The target was an acyltransferase from Bacillota, or possibly one domain of it: MVFSRIRKYLALKRITNQGTNIIIKPPFHIDYDENIKIGNHVYINRGSRLNGHGGIKIGSNVVFGPEVFVWSADHHYDSDTYIPYDEKVIKKIIEIEDNVWIGAHAKILPGIKIEEGAIVAMGSVITKNVPKGAIVGGNPARILKYRDLEKYERLKNEGKYYLKHKYLGNLK

The starting binder was a nanobody (VHH), numbered sequentially along its chain: EVKLVESGGGLVQPGGSLRLSCAASGSTSRLGWMGWYRQTPGKQRDLVADITKLGVAFYGDSVKGRFTISRDNTKNTVYLQMNSLKPEDTAVYYCYGRTKRLVKYWGQGTQVTVSS

In silico complex, binder last:
């Protein structure tokens, strides 16, 4: 039956039509695409899983490496009624701001905000918000260092966005 | 075709509250997102808030924490509770709806004026 492939393609188009130069490489898994907002110039490499049940907001000039996991909902483990959880879904929006690079195999947990310019190292499990320009890694992830924030702001003010630069070059 | 009708605008003092409503009629089962944009003269429309059919809300930075969007799917109506209003919130507020095919519908707008 090809209905799942058609639904998958339509979900993809509902996302990529939200902005300019949005690329999501197959294979991919997108659940609750109606709860996903996305900006311009976004590259999501192969194997990524986006669960939008609790909401996902992605900004502009954002790069995902392969096999990134973004999961915006959880089970209600603190149930008064059942073990290991009950029928309630805990919805916690994930926000990924502009100019973020998420490395391959990273996992972003429900309710996380990754602020502009941050870098998530390959294989990281993000359990806490990531501040502007921080470079984080590990499981659980911790801050390893920061970008040179003065240089980051200069490049931003000059409009030096790599994905836009690459996109404009491809139009020629 | 979808028709959107706003209500609840008006004049209010700084620090006050207003509640906007927007009722959708027509082919409303197709609406995935509903919400509000606002516009001051000479400027582009800015997102205030929108909400998905599944109840996930998104807010503009300038209104986060002060405004609350909600949606009644049985009435095809979206509400905007605006608290702690500031003069900067003065604008025409447009109801907005978007289908799953990304077709956009706009209301006629309702004026909100925050002034002493």

All structures and changes in binding described here were computed rather than measured.

The binder bearing Leu54 to Ile in CDR2 and Leu102 to Gly in CDR3 was predicted to underperform the starting design, which remained the current lead. Leu54 had rested against target Tyr32, Glu34 and Asn35, whereas Ile54 met Asn35 and Gly54. Glycine gave up the contacts of Leu102 with target Arg14 and Asn17. The binder also shifted, losing the hydrogen bond from its Thr52 to target Asn35 and the salt bridge from its Lys64 to target Glu95. The effects of the two changes could not be separated.

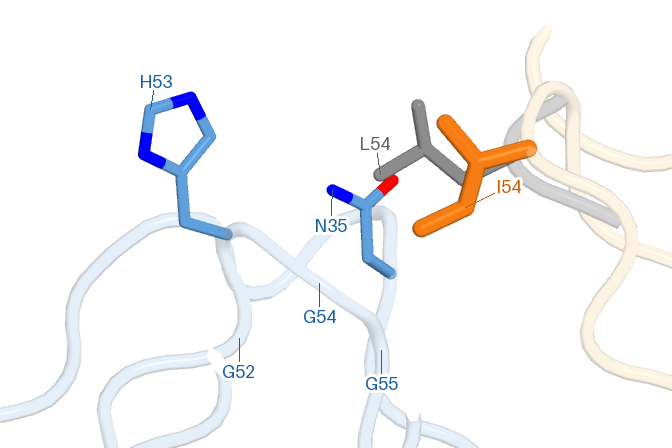
Leu54 to Ile near target Asn35 and Gly54, with the old binder overlaid on the new pose (old side chain gray, new orange, target residues blue). These views use one predicted model apiece and draw its polar contacts as dashes; only those that persist from model to model count as bonds in the text.

With binder Leu54 changed to Glu, the modelled complex was likely looser than with the current lead. Packing against target Tyr32, Glu34 and Asn35 gave way to a negative charge close to Glu34, so repulsion probably compounded the lost contact.

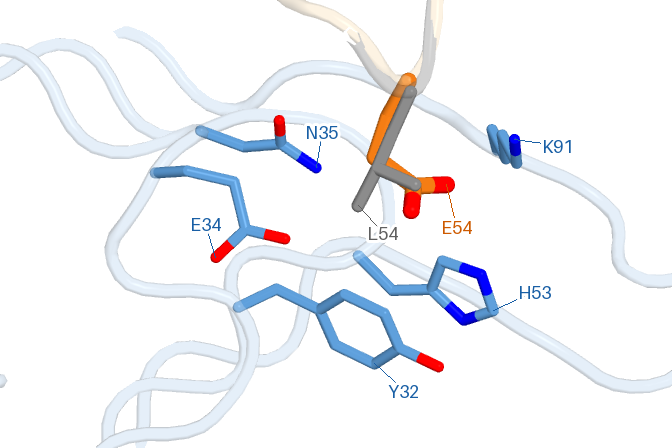
Leu54 to Glu, with target Tyr32, Glu34 and Asn35.

The Trp33 to Ile variant, in CDR1, was predicted to bind worse than the current lead. Tryptophan had donated a hydrogen bond to the backbone of target Glu34 and lain against Lys37, while isoleucine only grazed Glu34. Binder Leu54 also lost contact with target Glu34 and Asn35. A short, branched side chain apparently could not replace the broad ring.

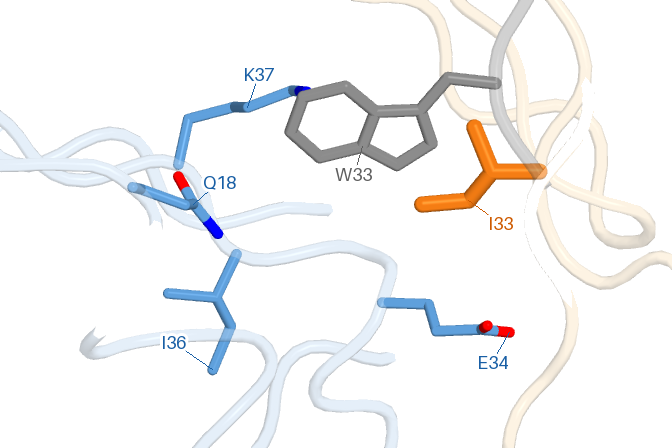
Trp33 to Ile, with target Glu34 and Lys37.

For predicted binding, Phe58 to Val in CDR2 was strongly detrimental. Phenylalanine had packed against target Lys37, Lys57 and Ile93, strand residues whose hydrocarbon portions can form a nonpolar surface. Valine was plausibly too small to cover it, although the variant could not be placed reliably on the target.

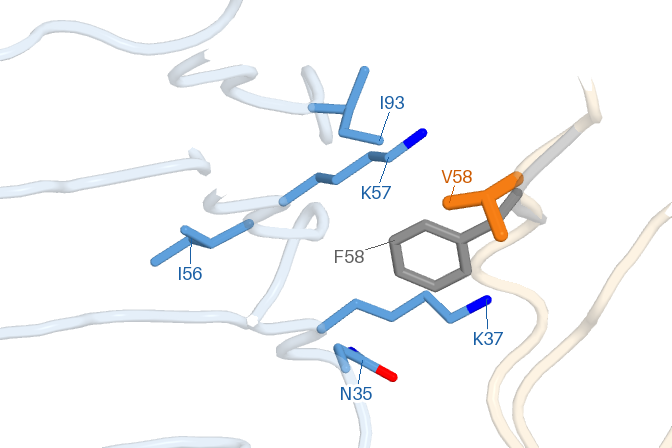
Phe58 to Val, overlaid on the earlier pose, with target Lys37, Lys57 and Ile93.

For the Asp50 to Asn variant, in CDR2, predicted affinity fell relative to the current lead. Aspartate had formed a salt bridge with target Lys37, which the neutral amide scarcely contacted. Because the two side chains are similar in size, the result pointed to the negative charge as the useful feature.

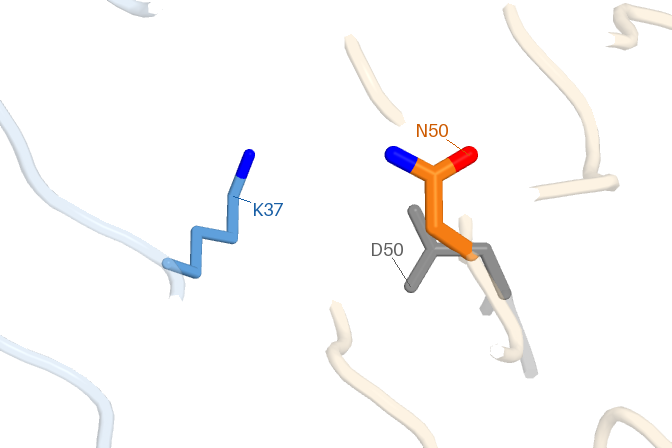
Asp50 to Asn, with target Lys37.

The binder bearing Trp33 to Ser and Leu102 to Ile was predicted to fall far short of the current lead. No dependable binding geometry emerged. Removing the ring beside target Lys37 may have contributed, but so may reshaping the side chain beside target Arg14 and Asn17.

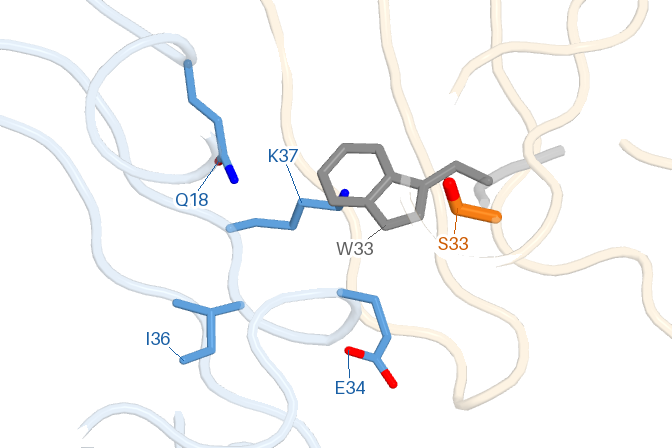
Trp33 to Ser, with target Gln18, Glu34 and Lys37.

With binder Leu54 changed to Gly, the complex was expected to be looser than with the current lead. Contacts with target Tyr32, Glu34 and Asn35 disappeared, leaving only a marginal approach to Lys91. Since no charge was introduced, this suggested that leucine's packing was valuable in itself, though glycine may also have made the loop more flexible.

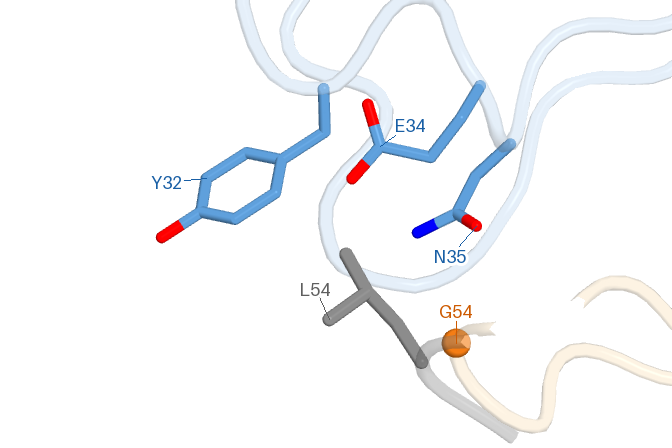
Leu54 to Gly, with target Tyr32, Glu34 and Asn35.

The variant combining Phe58 to Tyr with Arg98 to Ser in CDR3 was predicted to bind far worse than the current lead, and its placement was uncertain. Arg98 had only brushed target Gln18, whereas Phe58 had sat against target Lys37, Lys57 and Ile93. An added hydroxyl might have fitted poorly there, but neither change was tested alone.

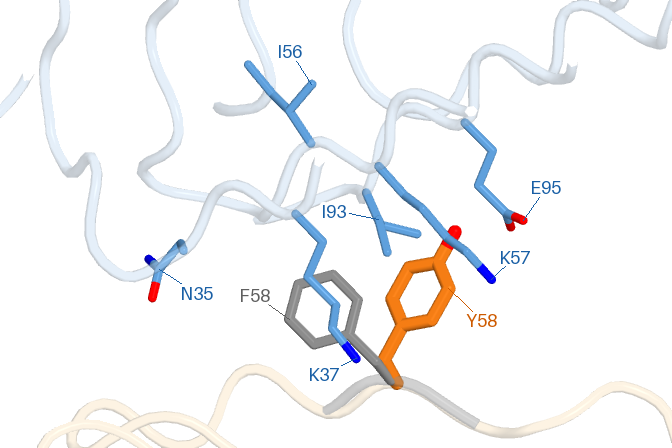
Phe58 to Tyr, overlaid on the earlier pose, with target Lys37, Lys57 and Ile93.

In terms of computed binding, Thr52 to Tyr in CDR2 was highly unfavorable. Threonine had nestled against target Asn35 and hydrogen-bonded to it. The much larger tyrosine probably lacked room at this loop, though no trustworthy structure was available to confirm a clash.

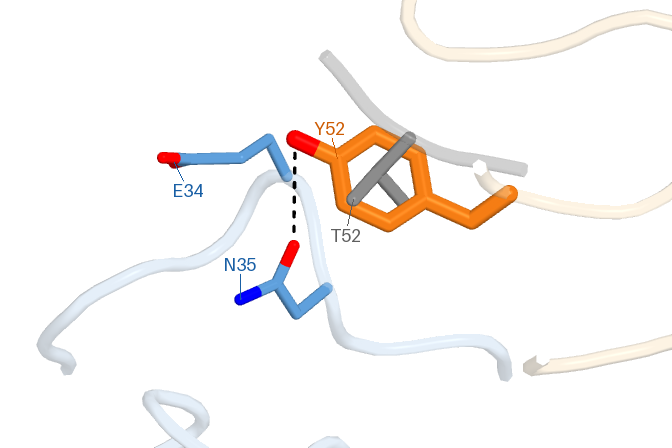
Thr52 to Tyr, with target Glu34 and Asn35.

For the Trp33 to Lys variant, predicted affinity dropped far below that of the current lead, and the binder had no well-defined position. A flexible, positively charged chain replaced the ring beside target Lys37, so lost packing and repulsion were both plausible causes.

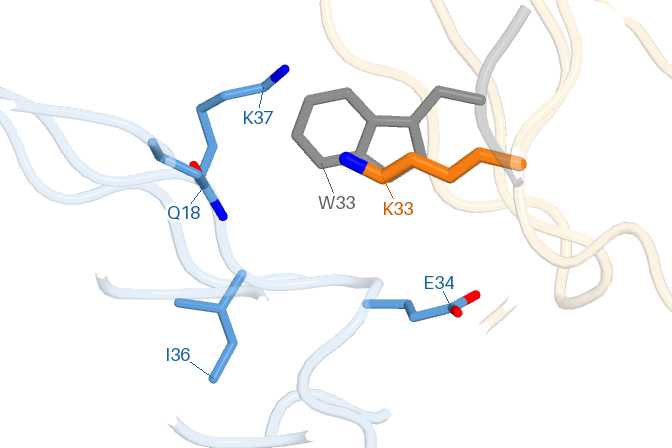
Trp33 to Lys, with target Glu34, Ile36 and Lys37.

The binder bearing Thr52 to Val and Leu54 to Phe underperformed the current lead by a wide predicted margin. Valine lacked the hydroxyl that had bonded to target Asn35, and phenylalanine added bulk where leucine had met target Tyr32, Glu34 and Asn35. Either could have been responsible, and the new contacts could not be established.

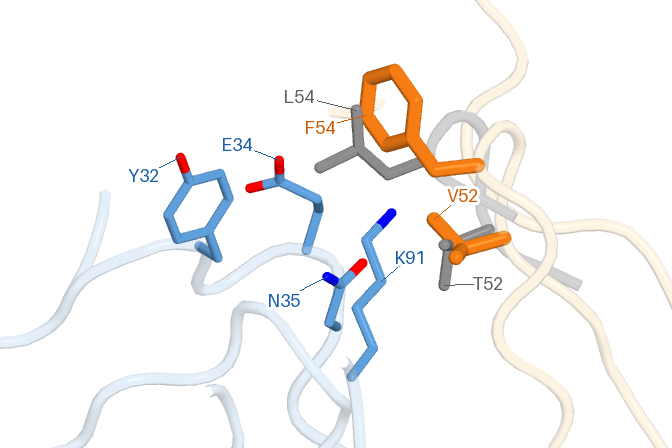
Thr52 to Val and Leu54 to Phe, with target Tyr32, Glu34 and Asn35.

With binder Leu102 changed to Asn, the modelled complex was likely tighter, and this variant became the current lead. Leucine had leaned on Arg14 and Asn17 in a helical part of the target. Asparagine kept the contact with Asn17 and added a hydrogen bond to its backbone, suggesting that an amide suited this polar surface better. Elsewhere, binder Asp61 gained a salt bridge with target Lys113 while approaching the like-charged Glu97, and binder Leu54 lost contact with target Tyr32.

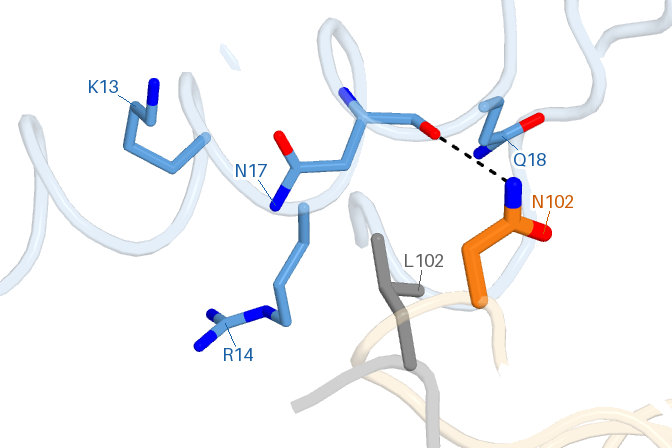
Leu102 to Asn, with target Arg14, Asn17 and Gln18.

The Lys100 to Arg variant, in CDR3, was predicted to bind about as well as the current lead and was not carried forward. Both side chains lay against target Arg14, with arginine bringing like charges close together. Binder Leu54 regained target Tyr32, while binder Asp61 lost its salt bridge with target Lys113. These differences may have offset one another.

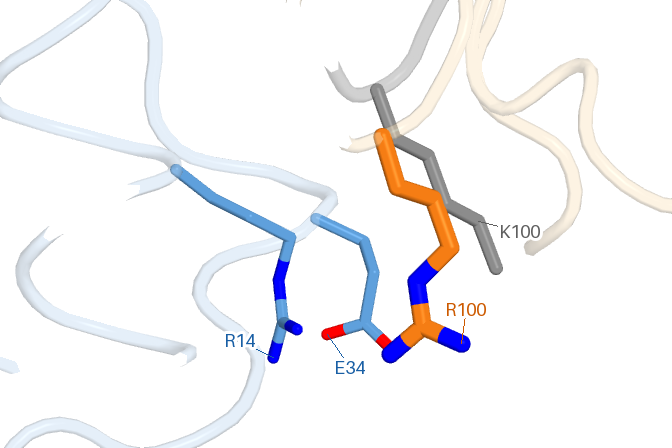
Lys100 to Arg, with target Arg14 and Glu34.

As far as predicted binding went, changing binder Phe58 to Met was severely detrimental, and no reliable arrangement of the complex was found. Methionine is nonpolar but flexible. Together with the valine result, this suggested that the surface formed by target Lys37, Lys57 and Ile93 favored a flat ring over hydrophobicity alone.

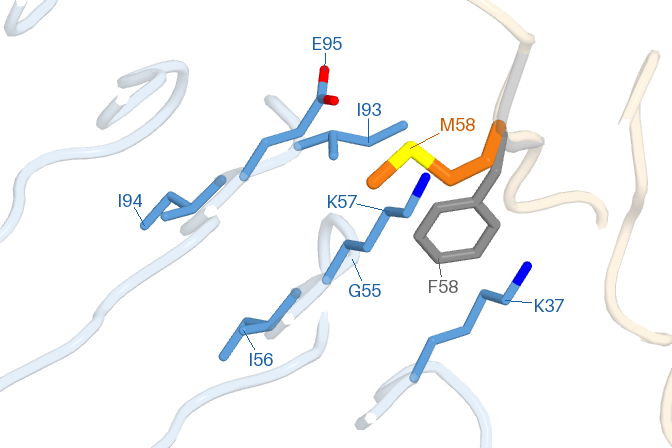
Phe58 to Met, overlaid on the earlier pose, with target Lys37, Lys57 and Ile93.

For the variant with Trp33 to Tyr and Phe58 to Glu, predicted affinity fell steeply relative to the current lead. In that lead, Trp33 had contacted target Gln18, Ile36 and Lys37 and bonded to the Glu34 backbone; the variant's contacts were unresolved. Any attraction between glutamate and target Lys37 or Lys57 apparently failed to compensate for what was lost, and tyrosine's own effect remained unknown.

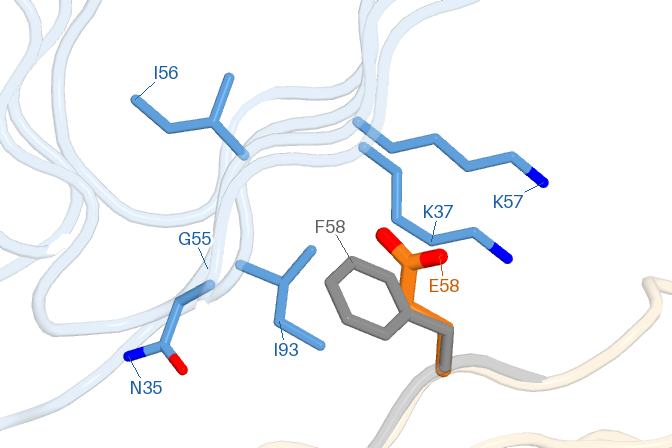
Phe58 to Glu, overlaid on the earlier pose, with target Lys37, Lys57 and Ile93.

The binder bearing Trp33 to Phe and Thr52 to Ser was predicted to outperform the current lead and replaced it, retaining Asn102. Phe33 gave up the hydrogen bond to target Glu34 and the contacts with Gln18 and Ile36, but stayed against Lys37 and now met Asn35. Ser52 preserved the hydrogen bond to target Asn35. Binder Phe58 extended its contacts to target Gly55 and Ile56, and binder Leu54 recovered target Tyr32. The smaller side chains may have let CDR2 settle more closely, although neither change could be credited alone.

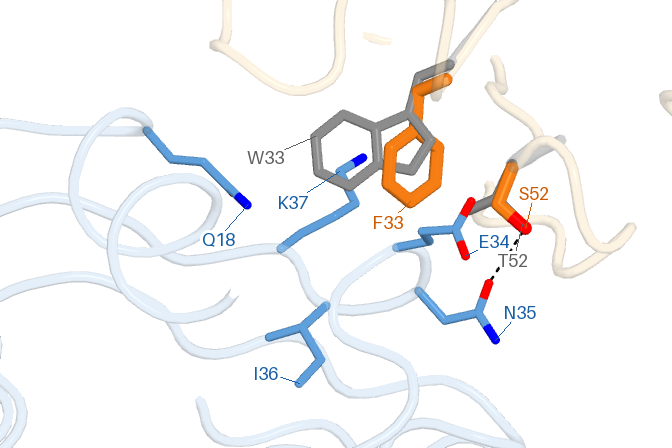
Trp33 to Phe and Thr52 to Ser, with target Glu34, Asn35 and Lys37.

With binder Asp50 changed to Leu and Phe58 to Leu, the complex was expected to be far looser than with the current lead, which was kept. The variant could not be positioned with confidence. It lacked both the charge that had paired with target Lys37 and the ring that had packed against it, and both losses probably mattered.

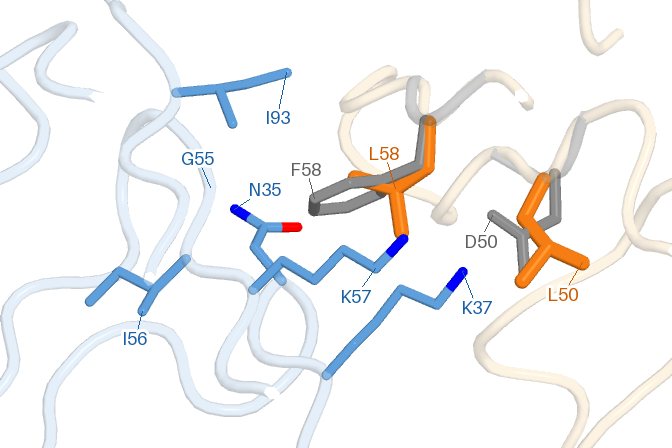
Asp50 to Leu and Phe58 to Leu, overlaid on the earlier pose, with target Lys37, Lys57 and Ile93.

The best design overall carried Trp33 to Phe, Thr52 to Ser and Leu102 to Asn. It was predicted to bind far better than the starting design, and its interface was modelled with moderate confidence.

Its sequence was: EVKLVESGGGLVQPGGSLRLSCAASGSTSRLGFMGWYRQTPGKQRDLVADISKLGVAFYGDSVKGRFTISRDNTKNTVYLQMNSLKPEDTAVYYCYGRTKRNVKYWGQGTQVTVSS

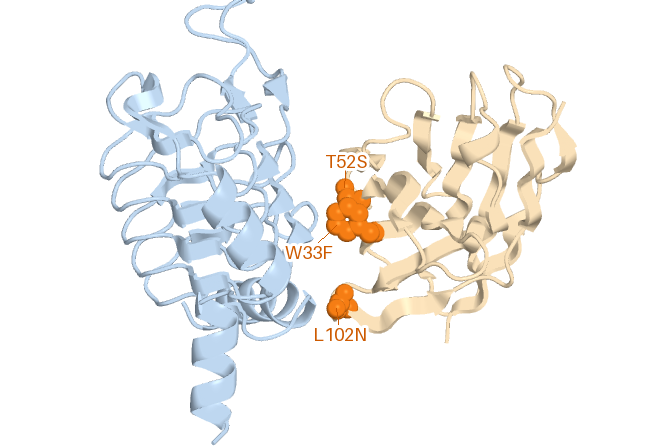
The whole final complex, with the target pale blue, the binder pale orange and the side chains that differ from the start as orange spheres.

Taken together, the predictions favored a binder that surrounded target Lys37 with a negative charge at position 50 and aromatic rings at 33 and 58. Every variant that replaced Phe58 fared far worse, whereas position 33 accommodated tryptophan or, alongside Ser52, phenylalanine. Along the target's Tyr32, Glu34 and Asn35 loop, the preferred binder residues were a small hydroxyl-bearing side chain at 52 and leucine at 54. At 102, an amide able to bond to the backbone of target Asn17 was favored over leucine, while lysine and arginine performed alike at 100. Binder Val56, Lys64 and Arg98 also contacted the target in the final model, but were not tested individually. The predictions argued against nonaromatic residues at 33 or 58, loss of the charge at 50, a bulky ring at 52, and an acidic residue or glycine at 54.